Engineer: The target is polyhydroxyalkanoic acid synthase from Alphaproteobacteria.

Target sequence: MSNPLVIDIPHKLDRAEVRRRMAAKVGDLPKHIPGGMAEVRSSWPSEDRMNVVVSAMGQDVVCDLDVQDHLVRVSLVLPPLLGMMSGMIEAVVRERGRSVLEDKRKD

Starting binder: MSKHELTEEEVYRKMVEIAKKGGLKAAMEAIIEPAVDKYMELIDEEELGEEDEEERERLREELREKARQALQGIYLISQLLA

The two are predicted to dock like this:
Amino acid sequence: MSNPLVIDIPHKLDRAEVRRRMAAKVGDLPKHIPGGMAEVRSSWPSEDRMNVVVSAMGQDVVCDLDVQDHLVRVSLVLPPLLGMMSGMIEAVVRERGRSVLEDKRKD
Amino acid sequence: MSKHELTEEEVYRKMVEIAKKGGLKAAMEAIIEPAVDKYMELIDEEELGEEDEEERERLREELREKARQALQGIYLISQLLA
Repeated sequence: MSNPLVIDIPHKLDRAEVRRRMAAKVGDLPKHIPGGMAEVRSSWPSEDRMNVVVSAMGQDVVCDLDVQDHLVRVSLVLPPLLGMMSGMIEAVVRERGRSVLEDKRKD
Repeated sequence: MSKHELTEEEVYRKMVEIAKKGGLKAAMEAIIEPAVDKYMELIDEEELGEEDEEERERLREELREKARQALQGIYLISQLLA
């Protein structure tokens, strides 16, 4: 069966600052979704854990973000259509989290 | 390694290269067709696939859009990361 894809993304901030940034950014996610195409639900099951579900076209992507002292542990449950693509998806998520690597916007 | 498939490391490196060169859009496009191809193979193996060629193309297009939407959701979630 599909196991969660687990990705550890390092950070150098305080946990509280990470939580504040994540809360702010999650509130902005719906702004990038054309109206009615997708639904974003978020909650904080605990002080340092955020749960995000993005639903579109009958599919859910379920994400758990566990804020730790030096990393955020990201656990993704992929819909069946993407179930065999976890390696490709991990690569994309890690490169997005490594924003320093060849930021094309600043060229 | 006489198979037609890349190793996990080769796949990872290729995806990193695509993301560095073309960003989110290019990386998402690179995932869509393999995902749909594999899914179509699975439903065909379960004898659940469409036999009519026109309906098969409609299904593929629907799956492409579903894959695109799911991937866009994943990438949006990734924006929560530092």

Analyst: Every structure here, and every gain, loss or unchanged result, is computed rather than measured.

Engineer: The first trial makes Met15Ala/Lys20Arg/Lys66Gln in the binder. Met15 touches target Met88, Lys20 grazes target Glu95, and Lys66 meets target Met57 and Gln59. What happens?

Analyst: This is expected to reduce affinity greatly, so the starting binder stays. No reliable pose emerges to explain why.

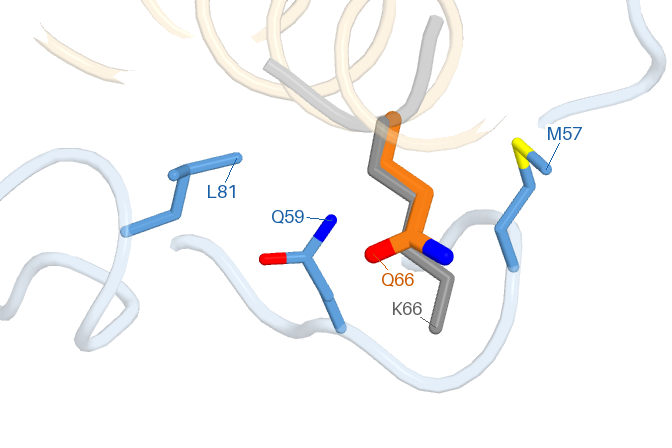
Lys66Gln, old side chain gray and new orange, with target Met57, Gln59 and Leu81 in blue. In every panel, a dashed line is a polar contact in that particular model; the description keeps to bonds found in a majority of the models.

Engineer: What about Lys20Arg/Gln79Arg? Lys20 skims target Glu95, and Gln79 skims target Lys25, Leu29 and Arg96.

Analyst: The pair is expected to enhance affinity and becomes the running best. Arg20 forms a salt bridge with target Glu95, and Arg79 hydrogen-bonds to target His32. These gains probably outweigh repulsion from target Arg98 and Arg96, though neither replacement is isolated.

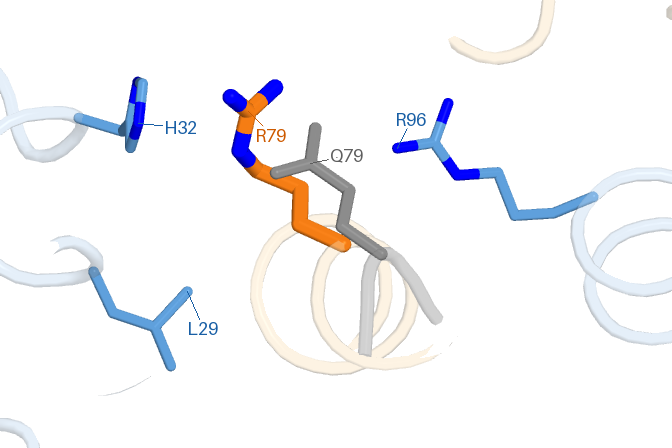
Gln79Arg with target Leu29, His32 and Arg96.

Engineer: And Glu65Arg/Ala82Ser, where the old residues touch target Met57 and Val100, respectively?

Analyst: Predicted affinity holds about steady, so neither is kept. Both contacts persist, suggesting tolerant positions.

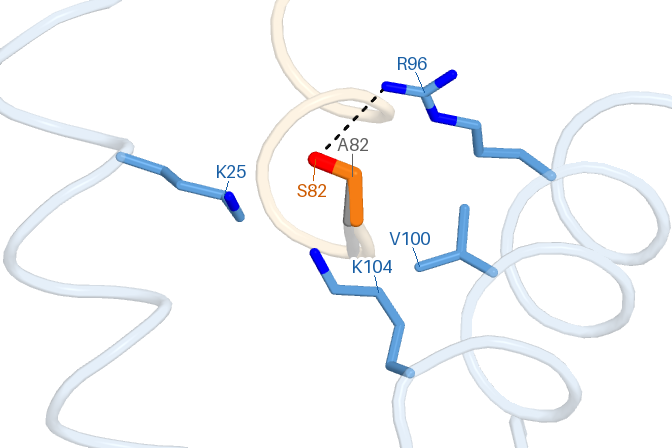
Ala82Ser with target Lys25, Arg96, Val100 and Lys104.

Engineer: Next is Leu24Val/Lys66Glu. Leu24 rests against target Arg96; Lys66 touches target Met57 and Gln59, with a backbone hydrogen bond to the latter.

Analyst: Little change in affinity is expected, and the running best stands. Val24 reaches target Val92 and Arg96. Glu66 keeps only the backbone bond, which may explain why reversing the side chain's charge is tolerated.

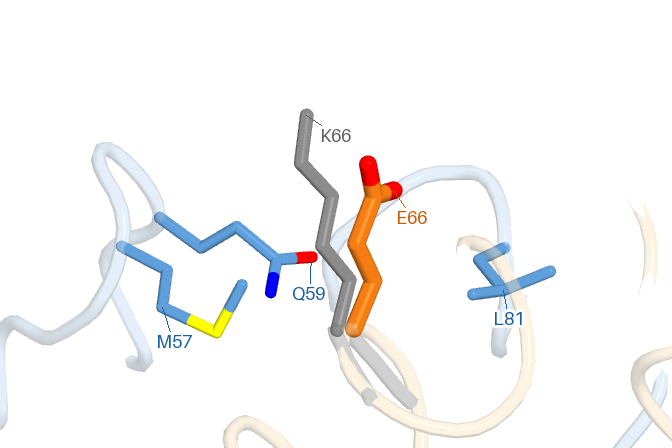
Lys66Glu with target Met57, Gln59 and Leu81.

Engineer: How does Met15Ala/Pro34Ala/Lys38Ala fare? Met15 contacts target Met88 and Ala91, Pro34 target Met85, and Lys38 target Met84 and Met85.

Analyst: It is expected to reduce affinity sharply and is dropped. Ala15 loses target Ala91, and Ala38 loses target Met85. The small alanines probably cover this methionine-rich patch less well.

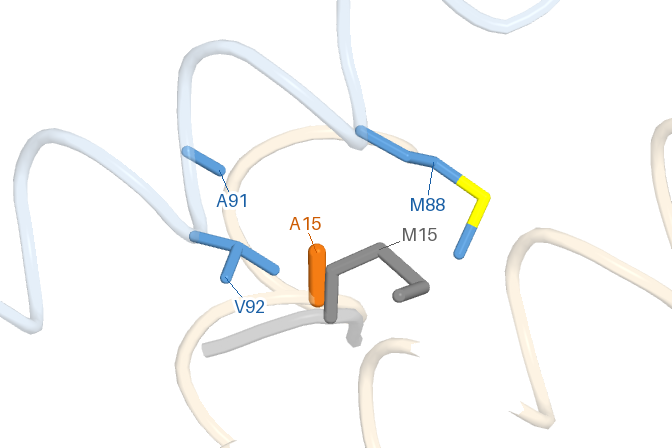
Met15Ala with target Met88, Ala91 and Val92.

Engineer: Consider Tyr39His/Glu65Ile/Leu71Phe. Tyr39 lies against target Pro80 and Leu81, Glu65 against target Met57, and Leu71 against target Leu82 and Ile89.

Analyst: A large reduction in affinity is expected, so none is retained. His39 loses target Pro80, Ile65 keeps its partner, and Phe71 only brushes target Leu82 and Val92. A rigid ring may fit poorly where leucine sat.

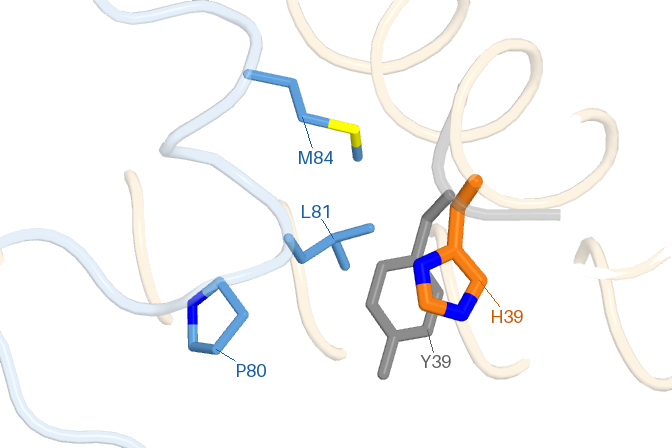
Tyr39His with target Pro80, Leu81 and Met84.

Engineer: What of Gln69Met/Leu80Met, in the binder's third helix? Gln69 touches target Met57, while Leu80 sits among target Lys25, Val26, Leu29 and Leu65.

Analyst: Together they are expected to reduce affinity, and are set aside. Met69 adds target Met37 and Ala56; Met80 trades target Leu65 for Met22 and Met50. The contacts don't readily explain the decline, though ordering flexible methionines may carry a cost.

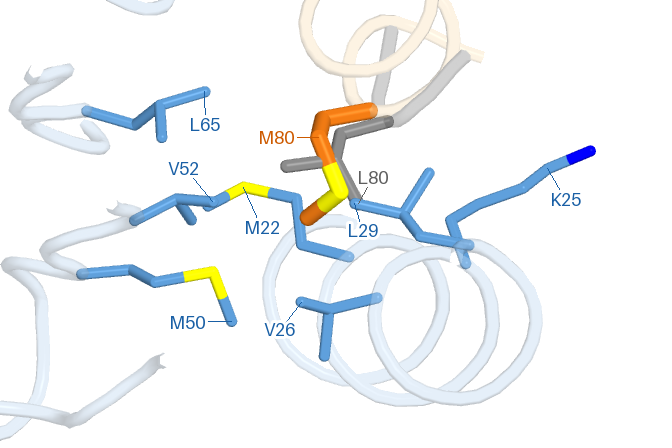
Leu80Met with target Met22, Lys25, Val26, Leu29, Met50 and Leu65.

Engineer: Then comes Glu62Met/Ala70Met/Arg79Leu. Glu62 grazes target Met57, Ala70 touches target Leu82, and Arg79 hydrogen-bonds to target His32.

Analyst: The running best stays, as this is expected to reduce affinity. Met62 finds no lasting partner, and Met70 spreads across target Gln59, Pro79, Leu81 and Leu82. Leu79 cannot hydrogen-bond to target His32, and binder Lys66 loses its bond to target Gln59. Extra nonpolar contact apparently fails to compensate.

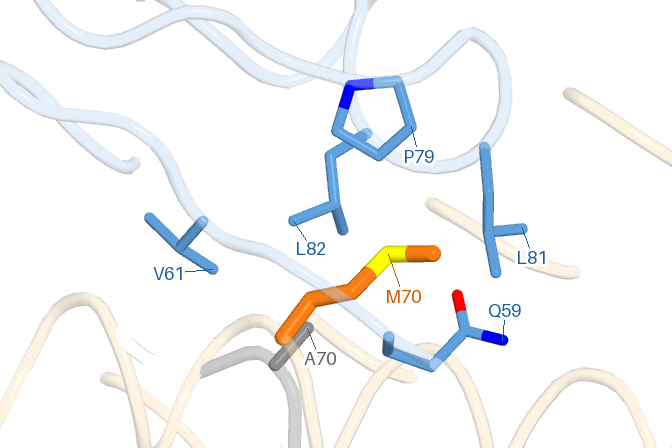
Ala70Met with target Gln59, Pro79, Leu81 and Leu82.

Engineer: And Tyr12Lys/Met15Ala/Leu81Ile? Tyr12 meets target Glu90, Ala91 and Arg94; Met15 meets target Met88 and Ala91; binder Leu81 meets target Ile9 and Gly97.

Analyst: These are expected to reduce affinity greatly and are discarded. Lys12 touches target Gly87 and Ala91, Ala15 keeps only target Met88, and Ile81 only target Ile9. Thinner coverage of the target helix is a plausible cause.

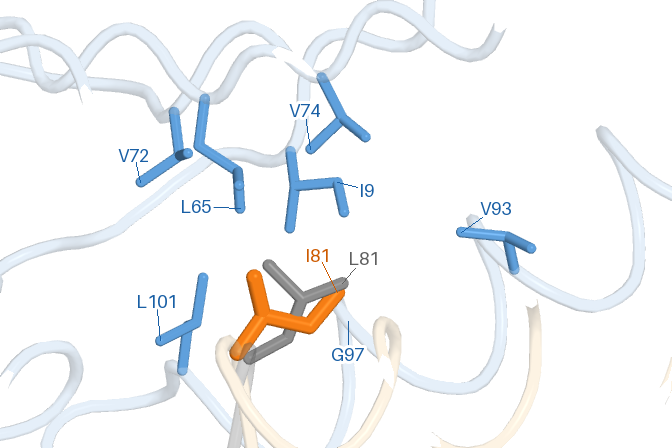
Leu81Ile with target Ile9, Val74, Gly97 and Leu101.

Engineer: What follows from Tyr12Ala/Leu71Tyr? Tyr12 lies along that same target helix, and Leu71 spans target Leu82 and Ile89.

Analyst: Expected affinity falls steeply, leaving the running best in place. The binder's placement is uncertain, so blaming the lost ring at 12 or crowding at 71 is conjecture.

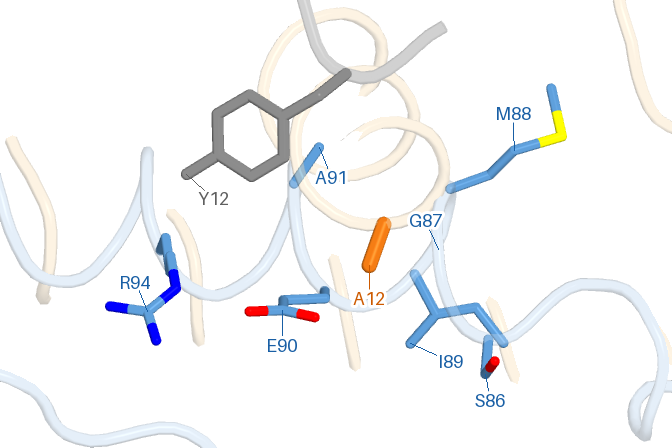
Tyr12Ala laid onto the earlier design's pose, with target Glu90, Ala91 and Arg94.

Engineer: Take Arg20Lys/Tyr39Phe/Leu71Ile. Arg20 pairs with target Glu95, Tyr39 touches target Pro80 and Leu81, and Leu71 target Leu82 and Ile89.

Analyst: Though conservative, these replacements are expected to reduce affinity greatly and aren't kept. Lys20 touches target Glu95 without the salt bridge, Phe39 loses target Pro80, and Ile71 loses target Ile89. Exact shape seems to matter beyond chemical class.

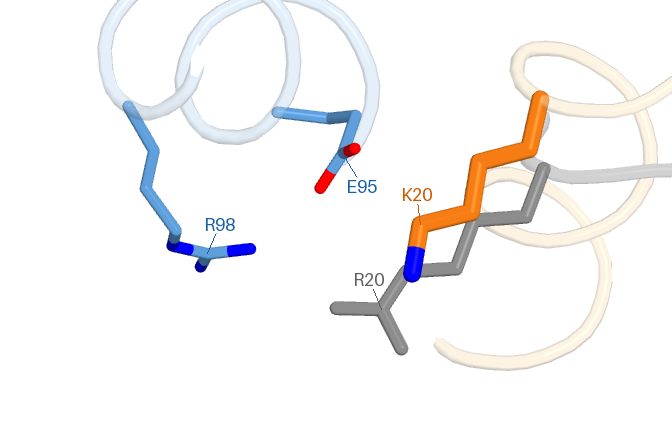
Arg20Lys with target Glu95 and Arg98.

Engineer: How about Met15Ala/Ile31Met? Met15 covers target Met88 and Ala91; Ile31, in the second helix, covers target Met85, Met88 and Ile89.

Analyst: This pair is expected to reduce affinity sharply and is dropped. Ala15 loses target Ala91, while Met31 exchanges target Met85 for Val92. Every variant containing Met15Ala fares far worse, which implicates the lost bulk without isolating it.

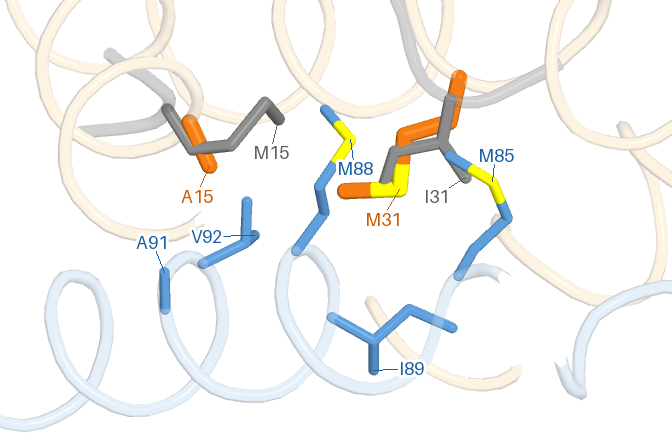
Met15Ala/Ile31Met with target Met85, Met88, Ile89, Ala91 and Val92.

Engineer: Next, Lys38Glu/Ile74Leu. Lys38 lies against target Met84 and Met85, and Ile74 against target Val61 and Ile89.

Analyst: Affinity is expected to be much reduced, so neither carries forward. Glu38 keeps both methionine contacts, but Leu74 swaps target Val61 for Leu76. Binder Met15, Ile31 and Pro34 also lose contacts, suggesting a shifted fit.

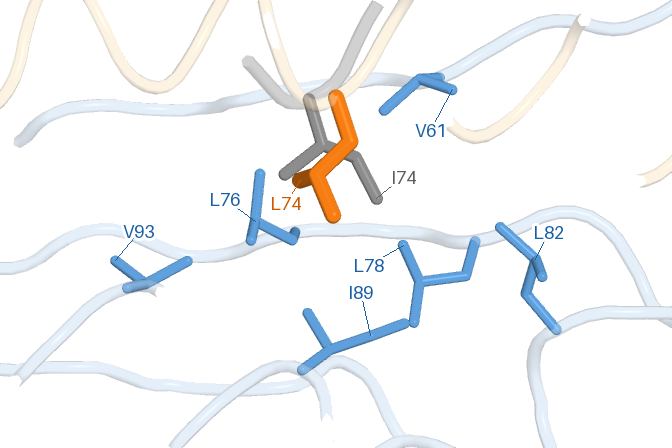
Ile74Leu with target Val61, Leu76 and Ile89.

Engineer: And Tyr12Lys/Ala70Arg/Ala82Thr? Tyr12 contacts target Glu90, Ala91 and Arg94, Ala70 target Leu82, and Ala82 target Val100.

Analyst: The set is expected to reduce affinity greatly and is rejected. There is no dependable pose to interpret, though a bulky, charged arginine might suit its nonpolar surroundings poorly.

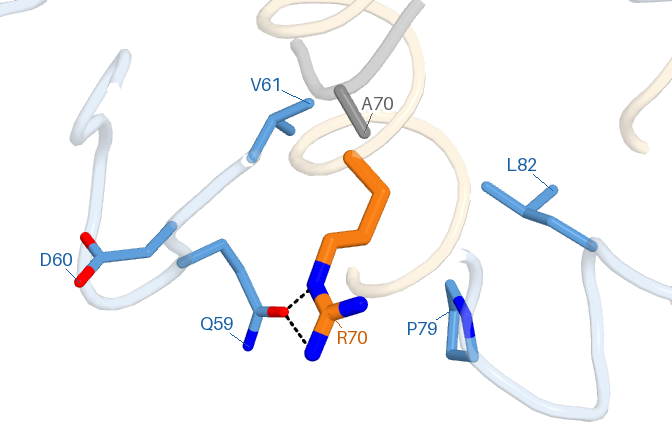
Ala70Arg with target Gln59, Val61, Pro79 and Leu82.

Engineer: What does Ala19Leu/Gln69Ala/Tyr75Met do? Ala19 touches target Glu95, Gln69 touches target Met57, and Tyr75 has no consistent partner.

Analyst: It is expected to enhance affinity and becomes the running best. Leu19 and Ala69 keep those partners, Met75 reaches target Val92, and binder Ser78 gains a hydrogen bond to target Arg96. Methionine may fit the nonpolar valine better than tyrosine does, but the credit cannot be divided.

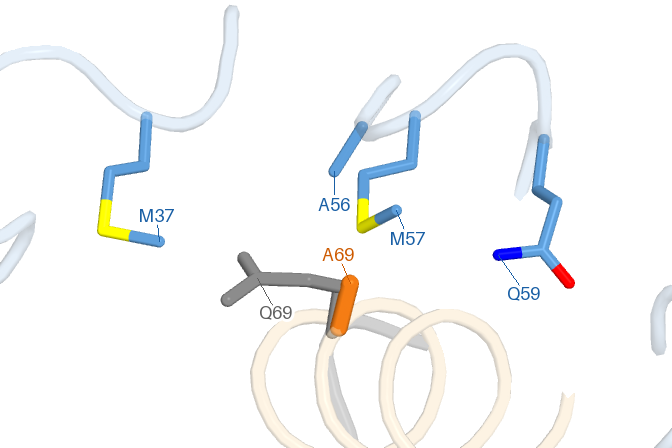
Gln69Ala with target Met37, Ala56, Met57 and Gln59.

Engineer: On that background, what about Glu65Arg/Ala82Ser? Glu65 touches target Met57, and Ala82 now just skims target Lys25 and Val100.

Analyst: Affinity is expected to stay about the same, so the running best holds. Arg65 retains target Met57; Ser82 touches target Val100 and makes a backbone hydrogen bond to target Lys25. Contacts at a possibly mobile chain end may add little.

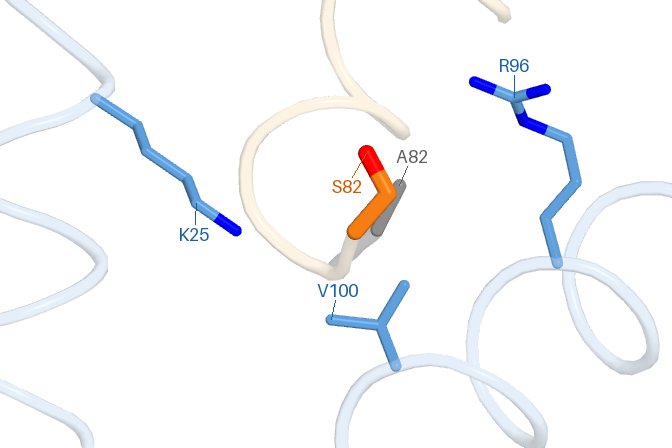
Ala82Ser with target Lys25, Arg96 and Val100.

Engineer: Which design is best overall?

Analyst: The one carrying Ala19Leu/Lys20Arg/Gln69Ala/Tyr75Met/Gln79Arg, which together are expected to enhance affinity greatly over the start.

Final binder: MSKHELTEEEVYRKMVEILRKGGLKAAMEAIIEPAVDKYMELIDEEELGEEDEEERERLREELREKARAALQGIMLISRLLA

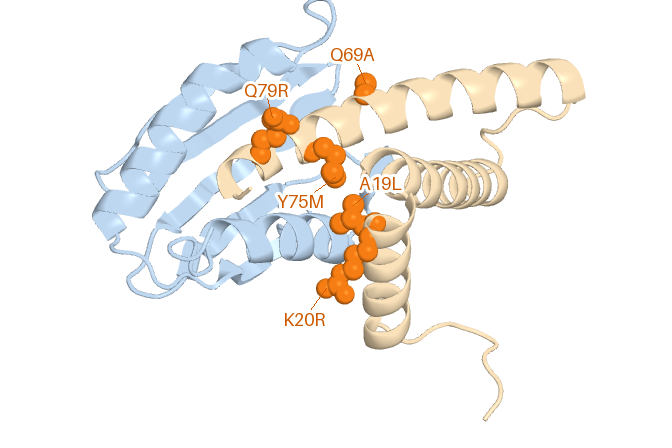
The final complex, target pale blue and binder pale orange, with side chains that differ from the start as orange spheres.

Engineer: What does this target want from a binder?

Analyst: The predictions favor a closely fitted nonpolar core. Binder Tyr12 and Met15 supply bulk along the target helix around Met88 and Ala91, and binder Tyr39 covers target Pro80 and Leu81. Branched Ile31, Leu71 and Ile74 converge on target Ile89, while binder Leu80 and Leu81 extend the nonpolar face.

Around that core, they favor binder arginines at 20 and 79, facing target Glu95 and His32, and the combination of Leu19, small Ala69 and flexible Met75. Binder positions 65 and 82 appear tolerant.

They disfavor combinations that remove the ring at binder position 12, shrink 15, enlarge 70, or reshape 39, 71 or 74, even conservatively. Since the replacements come in groups, each of these preferences remains an inference.